User: The target is nucleoid-associated protein ENX92_05765 from Armatimonadota.

Target sequence: MSPGFGGRNPFGALGDLNRLVRQAQKMQEDLQAAQEELEQARITASSGGGAVVATVTGKGRLLDLSIRPEVVDSNDVEMLQDLIVTAVREAQTQAEQHAKKRMEEIAGASGMPPGLF

Starting nanobody, numbered sequentially along the chain: QVQLVESGGGVVQTGDSLMLSCTVSGHTLSTYNVGWFRQTPRKQREFVAAILRGSSATIYGNSVKGRFTVSRDNAKNMVYLRMNSLKPEDTAVYFCAVNNSRVVIISDESFYNYWGQGTQVTVSS

Nothing here is measured: all structures and effects on binding are computed predictions.

What happens in the first trial, with G54N, R102D and I106V?

Expert: The design ranks higher and becomes the incumbent, the best so far. The starting nanobody has no reliably modelled placement, but this one does. In CDR3, V106 forms a backbone-to-backbone hydrogen bond with target R42 and rests against R42 and T44. In CDR2, the backbone of N54 bonds to target R68, while D102 in CDR3 makes no lasting contact. The changes arrive together, so none takes sole credit.

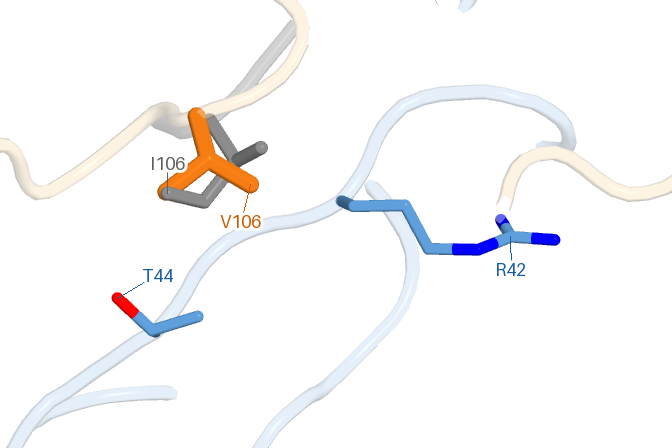
I106V beside target R42 and T44, with the old side chain gray, the new one orange and the target's residues blue. Each close-up shows one of several predicted models, with close polar atoms joined by dashes; only those that persist from model to model count as bonds in the text.

User: What does S107T do in CDR3?

Expert: It makes a poorer predicted binder, so S107 stays. The serine sits against target A41 and R42 and hydrogen bonds to the R42 backbone. Threonine keeps the hydroxyl and adds a methyl group, but the variant cannot be placed with confidence, leaving no new contacts to explain the drop.

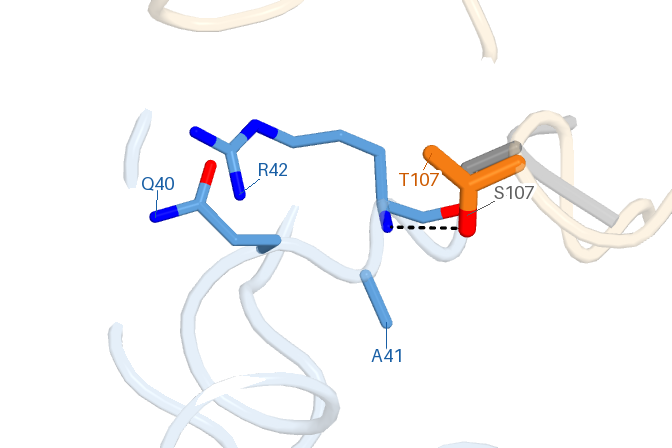
S107T with target Q40, A41 and R42.

User: How about T31S with L52I?

Expert: Predicted affinity rises, and both changes are carried forward. Position 31 in CDR1 has no steady contact before or after. In CDR2, L52 only grazes target T44 and V53, whereas I52 packs against both. Isoleucine branches closer to the backbone, which may suit this small patch of methyl groups.

The rest of the interface shifts too. Binder D102 gains a backbone pairing with target S46, and V103 meets target A45, while binder F47 and Y60 let go of target R42 and I59 leaves target T55. L52I is the likelier contributor, though it is not tested alone.

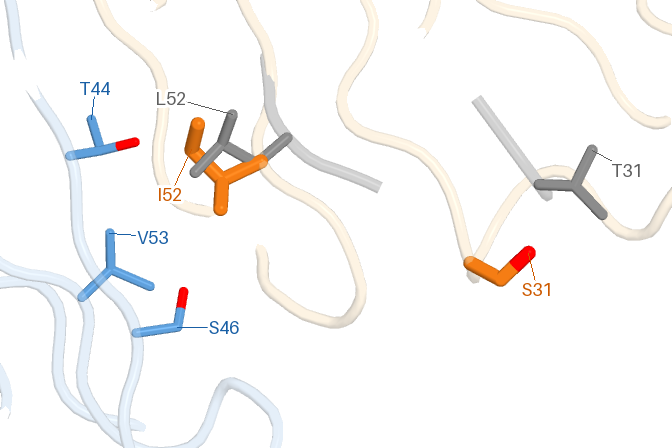
L52I and T31S with target T44, S46 and V53.

User: And D102L together with S107V?

Expert: The pair ranks far lower and is dropped. In the incumbent, D102 pairs with the backbone of target S46, and S107 bonds to that of target R42. The variant has no dependable binding geometry. Both changes replace polar groups with hydrocarbon, and losing the hydroxyl at 107 plausibly matters, but their effects cannot be separated.

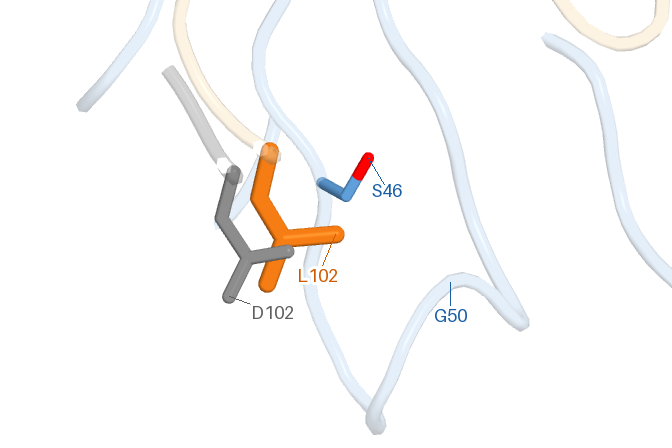
D102L with target S46 and G50.

User: What does S107T do on the current incumbent?

Expert: This time it outperforms in silico and is kept. T107 preserves the hydrogen bond to the target R42 backbone and adds packing against A41 and R42, which S107 lacks in this background. Framework residue N62 loses a bond to target R42. The extra methyl group probably improves the fit. Only T31S and L52I distinguish this trial from the earlier one, so the value of a change can depend on residues in other loops.

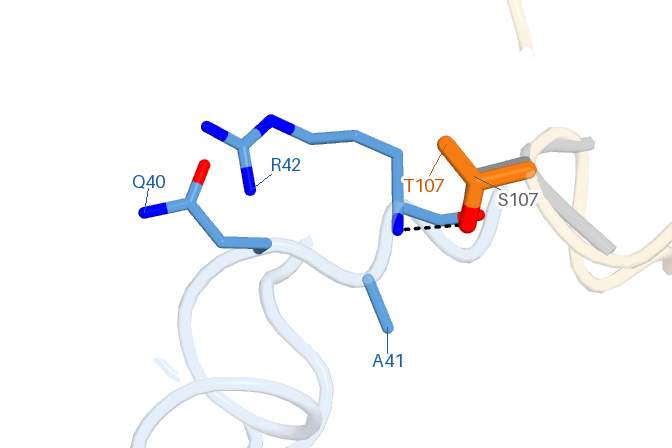
S107T alongside target Q40, A41 and R42.

User: What about N113D?

Expert: The ranking is about the same, and the incumbent keeps N113. Neither side chain at this CDR3 position holds a contact with the target, which may be why the added negative charge matters little.

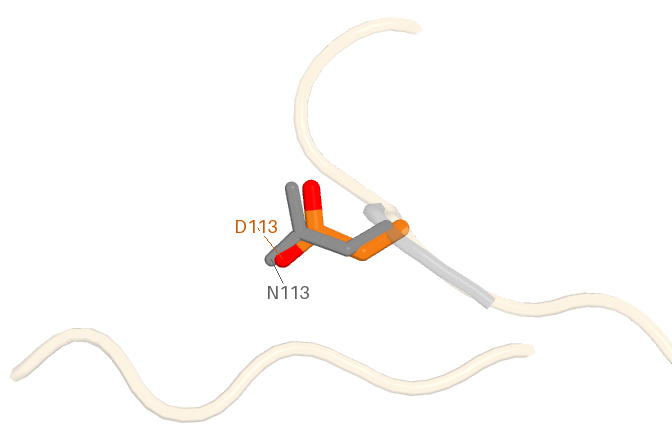
N113D, with no target residue near enough to draw.

User: How do V106T and T107Q fare?

Expert: Predicted affinity falls sharply, so neither is adopted. T106 keeps the backbone pairing with target R42 and adds another bond to that backbone, but no longer packs against target T44. Q107 bonds to the backbones of target Q40 and R42 and still touches A41, yet gives up packing on R42. The design trades packing for hydrogen bonds, which suggests that nonpolar fit matters more here. Polar groups must shed water to bind, so a new hydrogen bond is not automatically a gain.

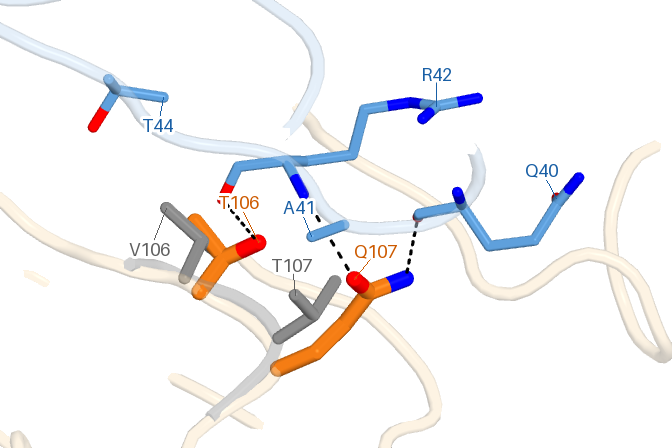
V106T and T107Q with target Q40, A41, R42 and T44.

User: What comes of S55D plus D102N?

Expert: This is expected to be a much weaker binder, and the incumbent stands. S55 in CDR2 brushes target G50 and V53, whereas D55 has no stable contact. N102 retains the backbone pairing with target S46 but loses aspartate's additional bond to it.

Around them, CDR2 rearranges. N54 bonds to target G49, and S56 engages target V53 and S66, but I52 and A57 come off V53, and I59 comes off target T44. A charge near this nonpolar patch may unsettle the loop's packing, although D102N could also contribute.

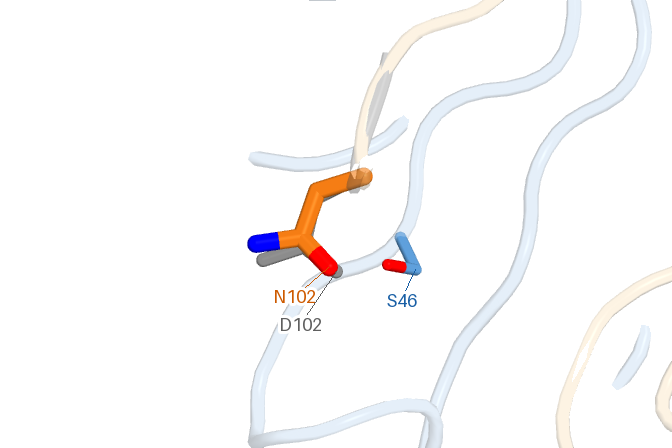
D102N with target S46.

User: And N54Q with S55N?

Expert: They underperform badly in silico and are discarded. Q54 keeps the backbone bond to target R68 and adds packing on G50, while N55 turns serine's light touch into packing on target V53 and a bond to S66. In CDR3, however, D102 loses its hydrogen bonds to target S46, and V106 leaves target T44. The larger CDR2 side chains seem to win local contacts at the expense of CDR3's seating.

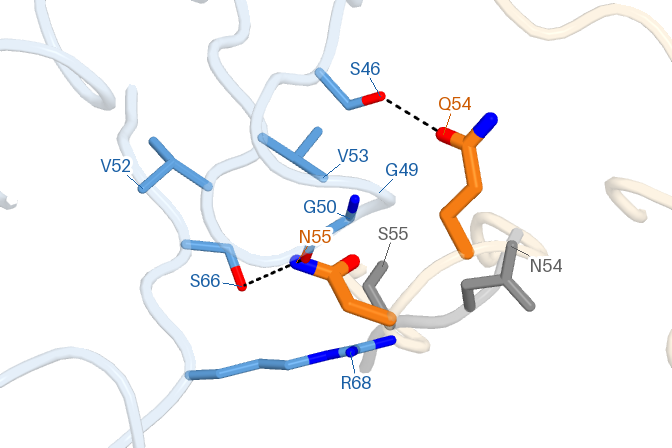
N54Q and S55N with target residues including G50, V53, S66 and R68.

User: What is the effect of Y32L in CDR1?

Expert: Predicted affinity is essentially unchanged, so Y32 remains. Neither the aromatic ring nor the leucine engages the target steadily, consistent with a position outside the interface.

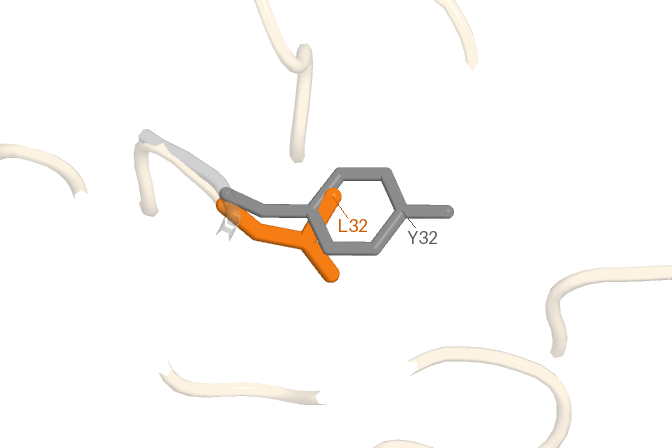
Y32L, with no target residue close enough to show.

User: How does I52L do with A57D?

Expert: The result is a far poorer predicted binder and is not kept. L52 still packs against target T44 but loses V53. A57 also lies against target V53, whereas D57 ends up near target D64, another negative charge. Binder N54, I59 and N62 lose their contacts with target R68, T44 and Q40, respectively. Charge repulsion and lost nonpolar packing are both reasonable explanations, and they may act together.

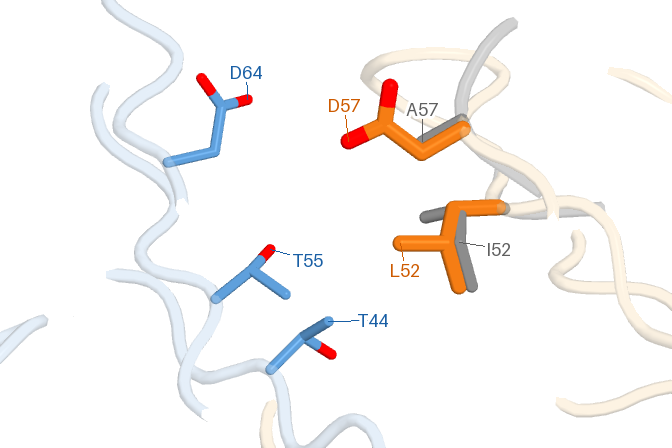
I52L and A57D with target T44, T55 and D64, the old binder laid onto the new pose.

User: What about N54Q paired with V106S?

Expert: It ranks much lower, leaving the incumbent in place. N54 offers a backbone bond to target R68, and V106 pairs with target R42 while packing on T44. After the changes, no trustworthy arrangement of the complex emerges. Serine lacks valine's methyl groups, so the result fits a need for nonpolar packing at 106. But N54Q also appears in an earlier losing pair, and either change could be responsible.

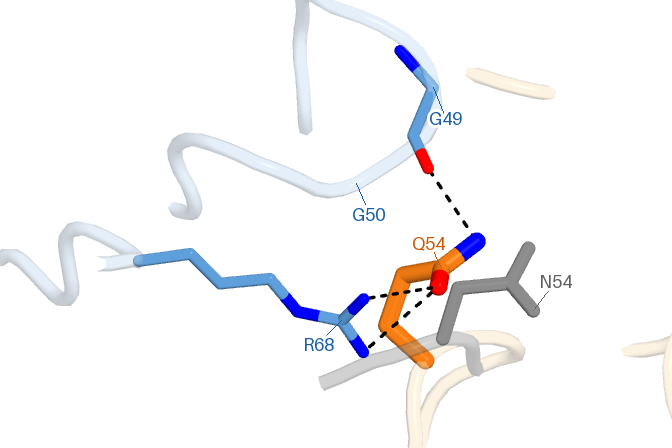
N54Q with target G49, G50 and R68.

User: What happens with V104W alone?

Expert: Predicted affinity falls steeply, and V104 is retained. Both residues make the same backbone pairing between CDR3 and target T44, so the contacts do not explain the loss. Valine favors an extended strand and tryptophan is much bulkier, but any link to the outcome is conjecture.

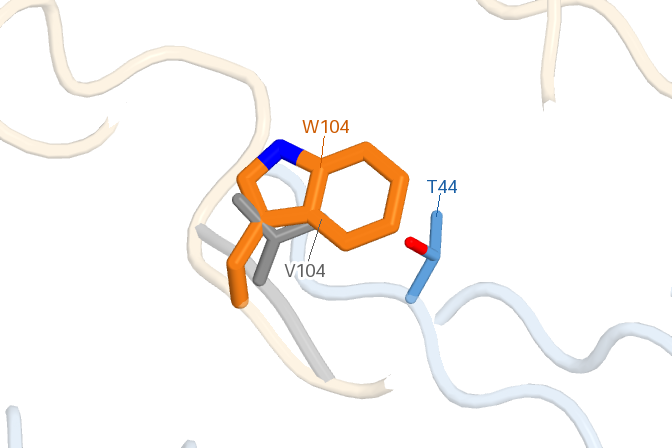
V104W with target T44.

User: And S101K with F111E?

Expert: The design is expected to be a stronger binder, and both CDR3 changes join the incumbent. Position 101 has no persistent target contact either way. F111 skims target Q94, a touch that E111 lacks, and D102 loses its additional bond to target S46 while keeping the backbone pairing. Nothing in these contacts accounts for the gain, though the new charges might influence the loop's shape.

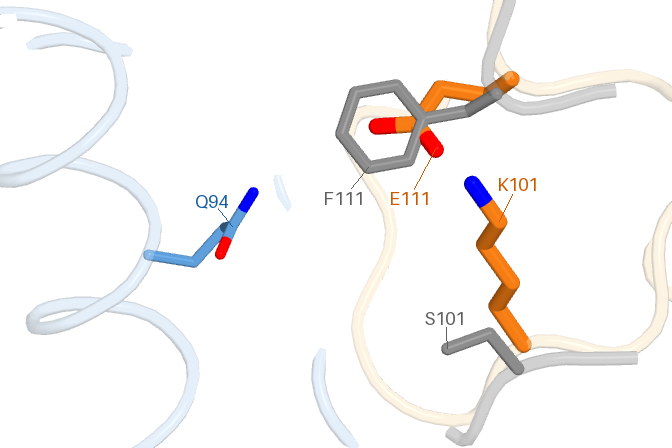
F111E and S101K with target Q94.

User: How do I52P and D102E turn out?

Expert: They rank lower and are left behind. P52 still packs against target T44 and V53, but binder A57 loses V53 and I59 loses T44. E102 only skims target T44, A45 and S46, without the backbone pairing to S46. V106 gains packing on target R42, apparently too little to compensate. Proline may constrain CDR2, or the longer glutamate may displace CDR3.

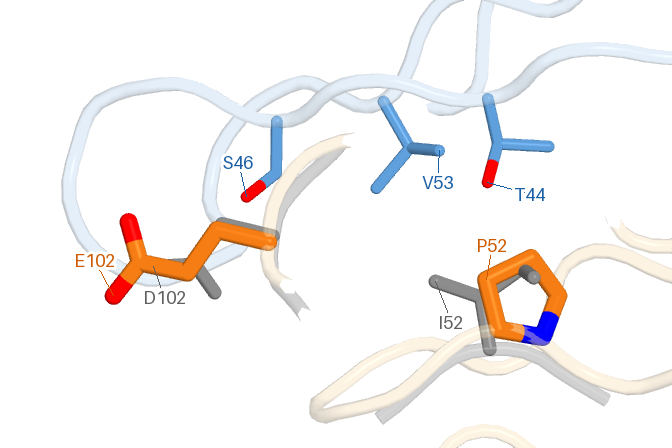
I52P and D102E with target T44, S46 and V53.

User: Which design is best overall?

Expert: It is the incumbent carrying T31S, L52I, G54N, S101K, R102D, I106V, S107T and F111E. It ranks far higher than the start, and its interface is modelled with confidence.

Final sequence: QVQLVESGGGVVQTGDSLMLSCTVSGHTLSSYNVGWFRQTPRKQREFVAAIIRNSSATIYGNSVKGRFTVSRDNAKNMVYLRMNSLKPEDTAVYFCAVNNKDVVIVTDESEYNYWGQGTQVTVSS

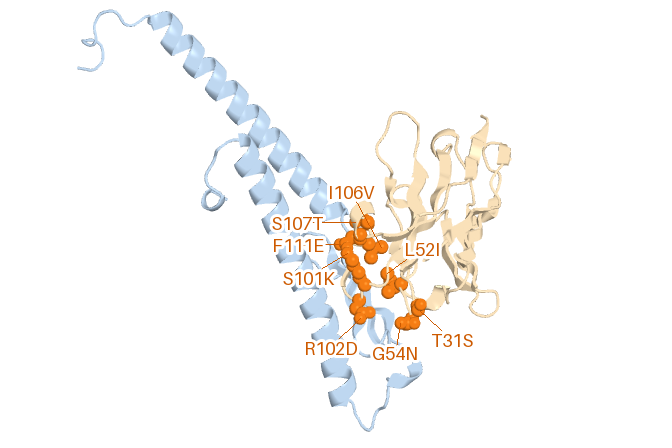
The whole final complex, with the target pale blue, the binder pale orange and side chains that differ from the start as orange spheres.

User: What does this target want from a binder?

Expert: The predictions favor a CDR3 that runs along the target's strand, with binder D102, V104 and V106 pairing backbone to backbone with target S46, T44 and R42. Branched nonpolar side chains support it: V103 against target A45 and Q94, I105 against I43 and H98, and V106 against T44. At 107, threonine supplies both packing and a hydrogen bond, though it is favored only once S31 and I52 are present.

In CDR2, they favor nonpolar packing, with I52 on target T44 and V53, A57 on V53, and I59 on R42 and T44. Hydrogen bonds from the N54 backbone to target R68 and from framework N62 to target Q40 complete the interface.

They disfavor tryptophan at binder position 104. Less certainly, because these changes come in pairs, they disfavor polar residues at 106, valine or glutamine at 107, aspartate at 55 or 57, larger amides at 54 and 55, proline at 52, and replacing D102. Above all, they favor preserving the strand pairing and its surrounding packing over adding hydrogen bonds at their expense.